The target was gas vesicle protein K from Streptomyces sp.

Target sequence: MTTQRRKVELDPDTVERDLARLVLTVVELLRQLMERQALRRVEGGDLTEEQEERIGLTLMLLEDRMELLRTRFGLEPEDLNLDLGPLGPLL

Starting nanobody, numbered sequentially along the chain: EVQLVESGGGLVQPGGSLTLSCAASGFTGEIHAMAWYRQAPGKKRELVAGIIGERLKGYMDSVKGRFTISRDNAKNSVYLQMNSLRAEDTAVYYCAARLEGDPGFRYWGQGTLVTVSS

All structures and outcomes here were predicted, with no affinity measurements behind them.

The first candidate, H32E/R55T, ranked level with the starting nanobody, which remained the template for further mutation. In CDR1, E32 placed a negative charge near target E35. In CDR2, T55 still rested against target V42 but could not keep the arginine's salt bridge to E52. Neither apparent penalty showed in the ranking.

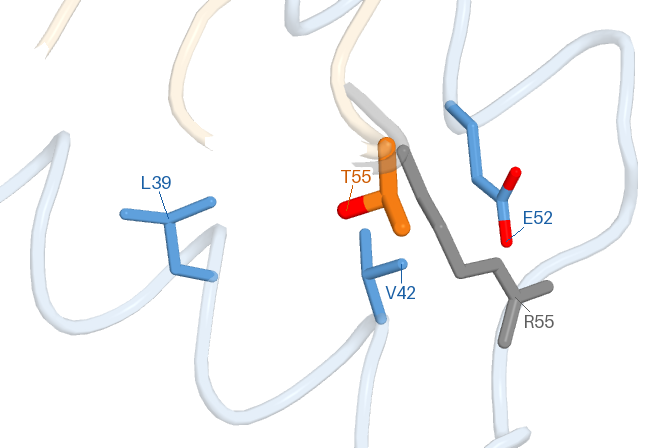
R55T beside target L39, V42 and E52, with the old side chain gray, the new one orange and target residues blue. These views use one predicted model apiece and draw its polar contacts as dashes; the text goes by what most predictions agree on, which may be fewer bonds.

K57N/G104K ranked far lower than the template. Residue 57 only grazed the target in either form, whereas K104 in CDR3 came to lie against target P77, and neighbouring loop residues lost contacts with target E28, Q32 and R36. Replacing a flexible glycine may have disturbed the loop, although the two mutations were not separated.

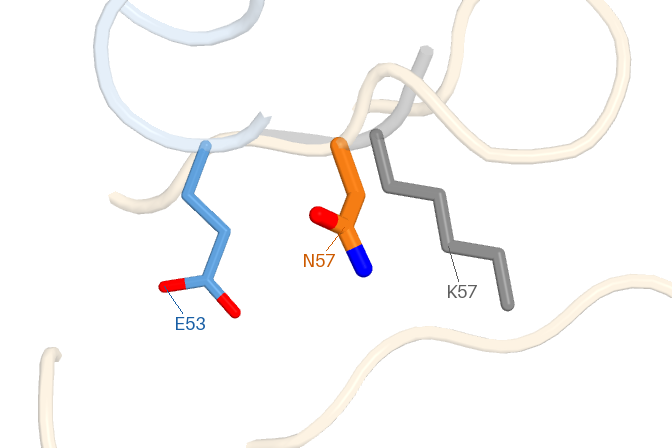
K57N beside target E53.

F105K/R106K was superior by the score and became the template. In CDR3, F105 had lain against target M60 and E63, while R106 had paired with target E78. Now K105 took over E78, and K106 formed salt bridges with target D64 and E67. Matching more of this acidic surface plausibly outweighed the lost aromatic packing. The loop also shed the same E28, Q32 and R36 contacts as before, so those losses alone could not explain the preceding result.

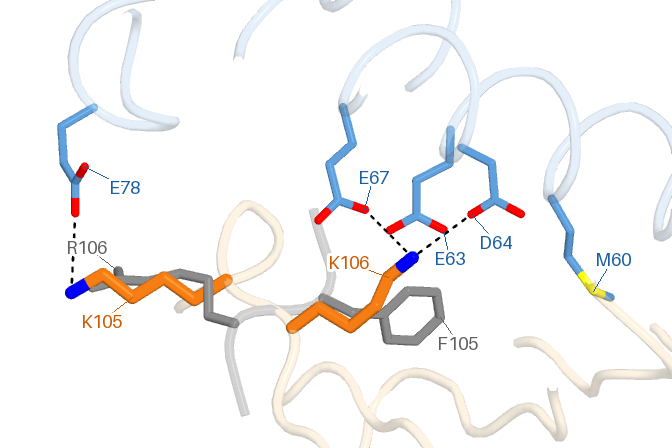
F105K/R106K with target M60, E63, D64, E67 and E78.

H32N/K105M left the ranking essentially unchanged and was not kept. N32 preserved the histidine's hydrogen bond to target E35, and M105 exchanged the salt bridge with target E78 for a backbone hydrogen bond to E63. Binder K106 lost target D64, but new salt bridges from framework R45 and K64 to target E67 and E53 may have compensated.

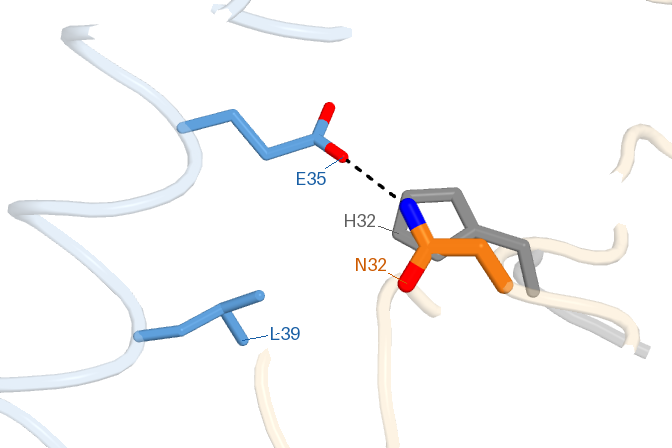
H32N beside target E35 and L39.

I52L/G104Y probably ranked lower and was set aside. In CDR2, leucine retained the isoleucine's packing against target E35, L59 and M60 but missed L39. Y104 reached target E28, P77, L80 and L91 and hydrogen-bonded to the L80 backbone, where glycine had only brushed P77. The added contact brought the pair no evident benefit, and either mutation could have carried a cost.

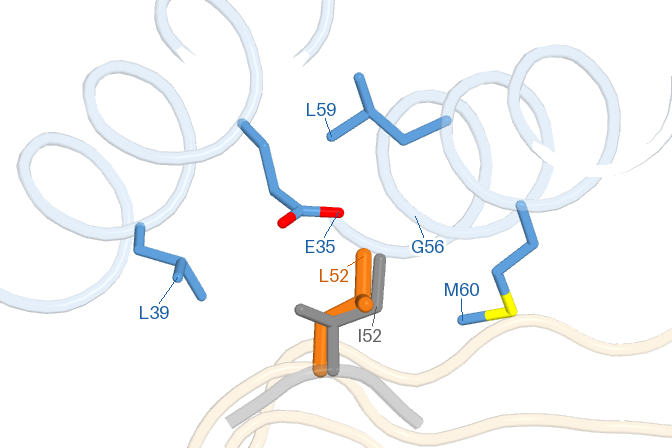
I52L among target E35, L39, G56, L59 and M60.

L56Y/R98D was far inferior by the score. The candidate could not be placed reliably on the target, so only the former contacts offered clues. Binder L56 had fitted against target L39, E52 and G56, and R98 in CDR3 had bridged target E35 and E63. An aspartate between two glutamates would be expected to repel them, and the bulkier tyrosine may also have fitted poorly.

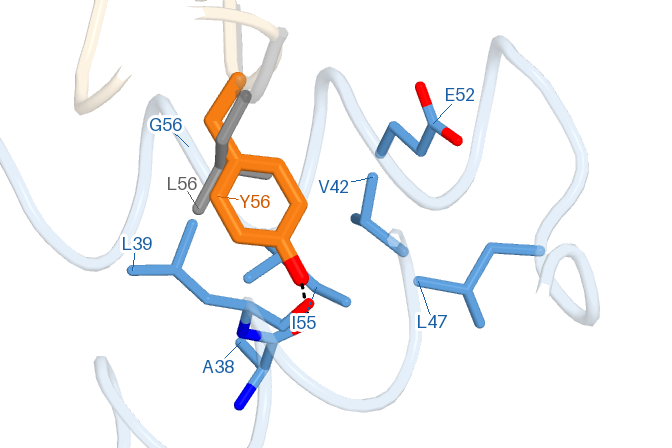
L56Y with target A38, L39, V42, L47, E52, I55 and G56.

With K105R/K106R the ranking held steady, and the template kept its lysines. The arginines preserved the salt bridges to target E78, D64 and E67, and R106 added one to E63. Positive charge here seemed to matter more than which basic residue supplied it.

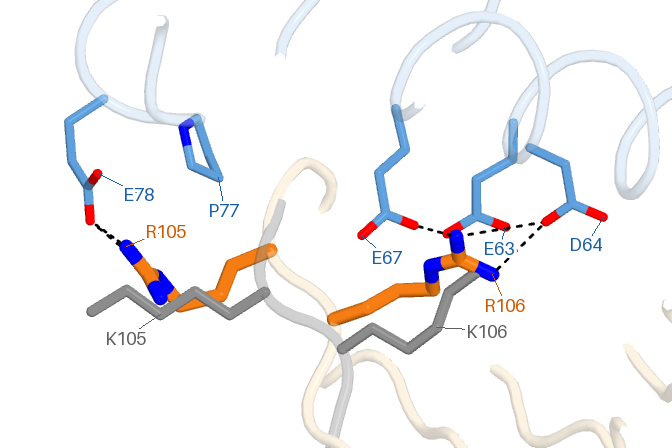
K105R/K106R with target E63, D64, E67, P77 and E78.

I51M/K57N ranked on a par with the template and was not adopted. Both CDR2 positions stayed peripheral, 51 near target M60 and 57 near the helix bearing target E53. That N57 was tolerated here suggested that G104K had been the more damaging half of the earlier pair.

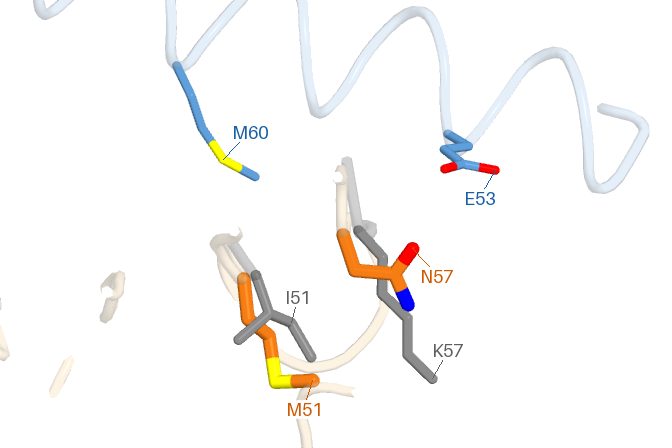
I51M/K57N beside target E53 and M60.

E30D/H32L ranked slightly higher and was carried forward. Neither acid at binder position 30 made lasting contact, and L32 gave up the histidine's hydrogen bond and packing with target E35. The backbone of binder P103 gained a hydrogen bond to target R31, but the contacts did not clearly explain the small gain.

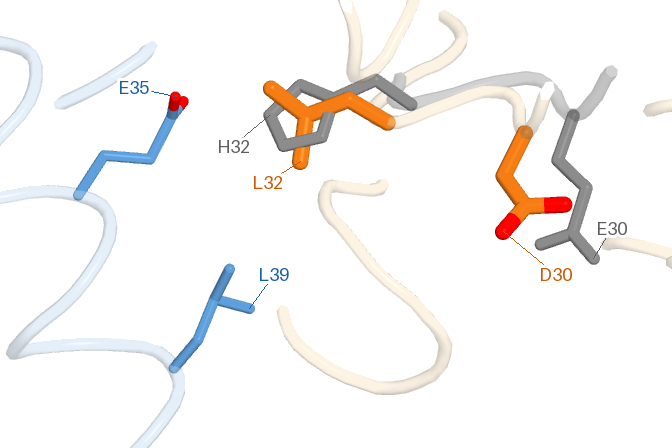
E30D/H32L beside target E35 and L39.

G29F/R55S made no appreciable difference to the ranking, so the template stood. Binder position 29 remained off the interface. Serine at 55 forfeited the salt bridge to target E52, the hydrogen bond to the V42 backbone and most of the packing there, again suggesting that the arginine was dispensable.

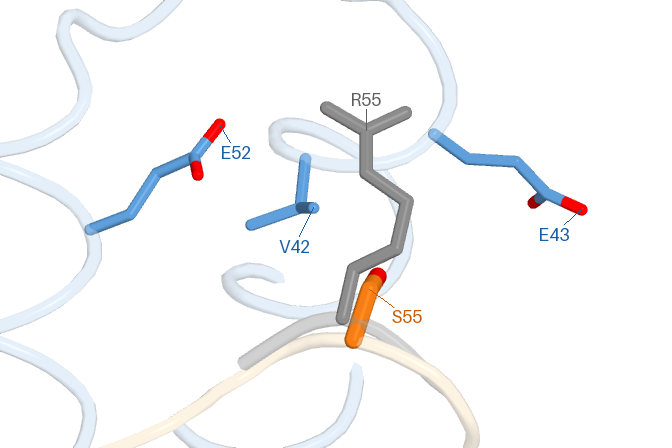
R55S beside target V42, E43 and E52.

R55I/R98K proved slightly inferior by the score. I55 lay against target V42 and E43 without the arginine's polar bonds, while K98 kept the salt bridge to target E63 but lost that to E35. Since other replacements at 55 had been tolerated, the likelier cause was that lysine could not span both glutamates as arginine's broad guanidinium group had.

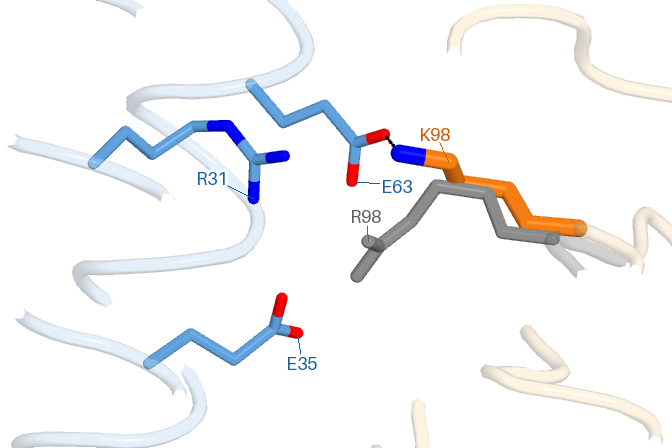
R98K with target R31, E35 and E63.

L32S/R55T ranked slightly higher and became the new template. S32 had no persistent target contact where leucine had skimmed E35 and L39, and T55 only brushed target L39 and V42, abandoning the arginine's bonds to V42 and E52. Small polar residues may have suited these edge positions, but no new contact accounted for the improvement.

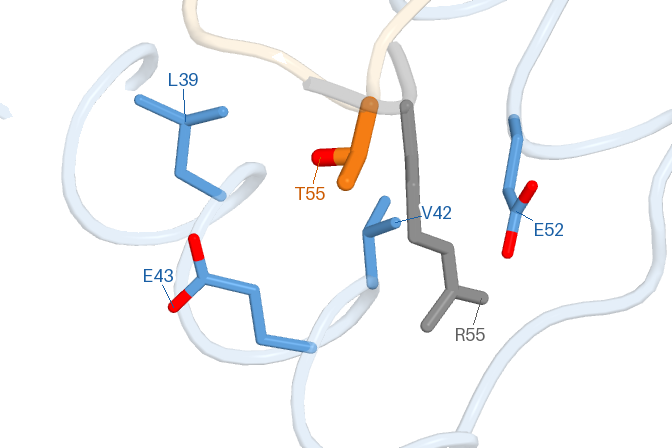
R55T with target L39, V42, E43 and E52.

L99Q/D102Q ranked about equally with the template and was not retained. Neither CDR3 position engaged the target consistently before or after mutation, and a new salt bridge from framework K64 to target E50 brought no visible advantage.

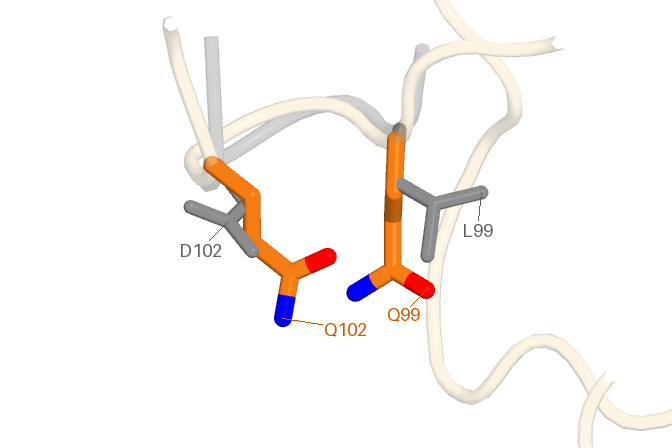
L99Q/D102Q, with no target residue close enough to be drawn.

K105Y/K106R ranked lower. In this template K105 only grazed target P77, but K106 still paired with target D64 and E67. After mutation, Y105 settled against target E63, and R106 turned to P77 and E78, much as in the starting nanobody. Because R106 had reached D64 and E67 when next to R105, the aromatic neighbour seemed a likelier cause than arginine itself.

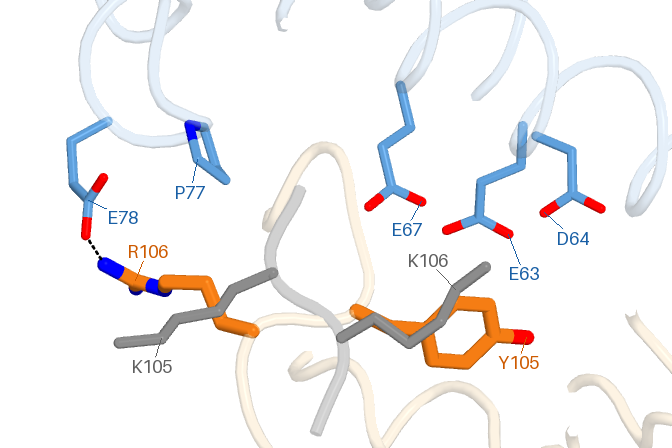
K105Y/K106R with target E63, D64, E67, P77 and E78.

T55Y/L56Y ranked far lower than the template. Y55 spread over target R41, V42 and E43, while Y56 left target L39 and G56 to lie against A38, R41, L47, E52 and I55, hydrogen-bonding to R41. Meanwhile binder I52 lost target E35 and L39, and binder Y59 lost E53. The rings appeared to gain contacts by displacing established CDR2 packing. Both candidates containing L56Y fared very poorly, although it was never tested alone.

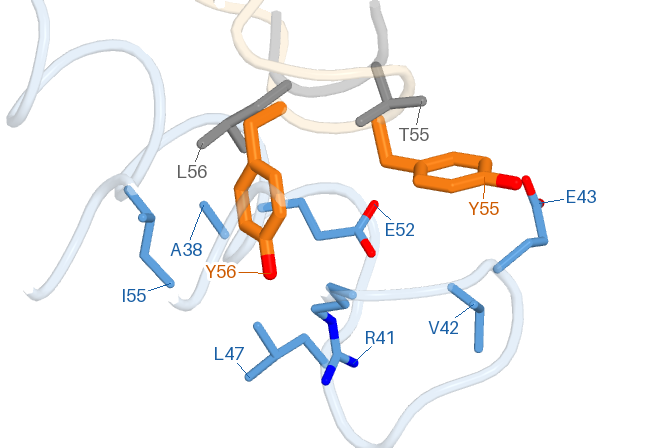
T55Y/L56Y among target A38, R41, V42, E43, L47, E52 and I55.

The best design carried E30D/H32S/R55T/F105K/R106K, ranked far higher than the start and had a confidently predicted interface.

Final sequence: EVQLVESGGGLVQPGGSLTLSCAASGFTGDISAMAWYRQAPGKKRELVAGIIGETLKGYMDSVKGRFTISRDNAKNSVYLQMNSLRAEDTAVYYCAARLEGDPGKKYWGQGTLVTVSS

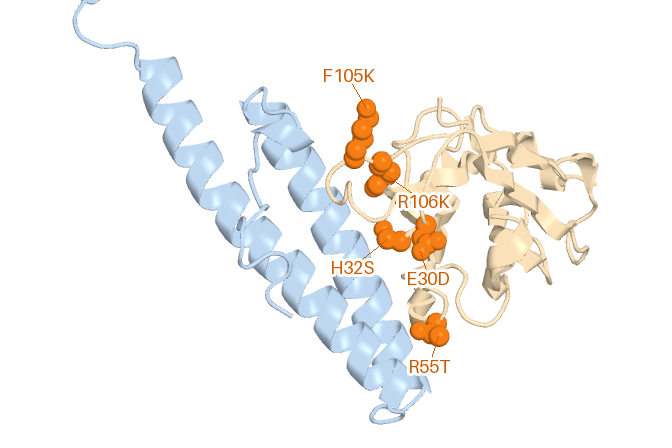
The whole final complex, with the target pale blue, the binder pale orange and side chains that differ from the start as orange spheres.

Overall, the predictions favored a binder that combined compact hydrophobic packing with positive charge directed at the target's acidic helices. In CDR2, aliphatic I52 and L56 covered the patch around target L39, G56, L59 and M60, with Y59 against target E53. Framework Y37, L47 and M60, which were never varied, added a hydrogen bond to target D64 and packing against L57 and L61. In CDR3, the preferred arrangement was arginine at 98, bridging target E35 and E63, and a basic residue at 106, facing target D64 and E67, with lysine, arginine or methionine at 105. Binder positions 32 and 55 accepted small polar residues. Within the limits of paired mutations, the predictions argued against aromatic residues at 56 and 105, an acid at 98 and, less certainly, large replacements for G104.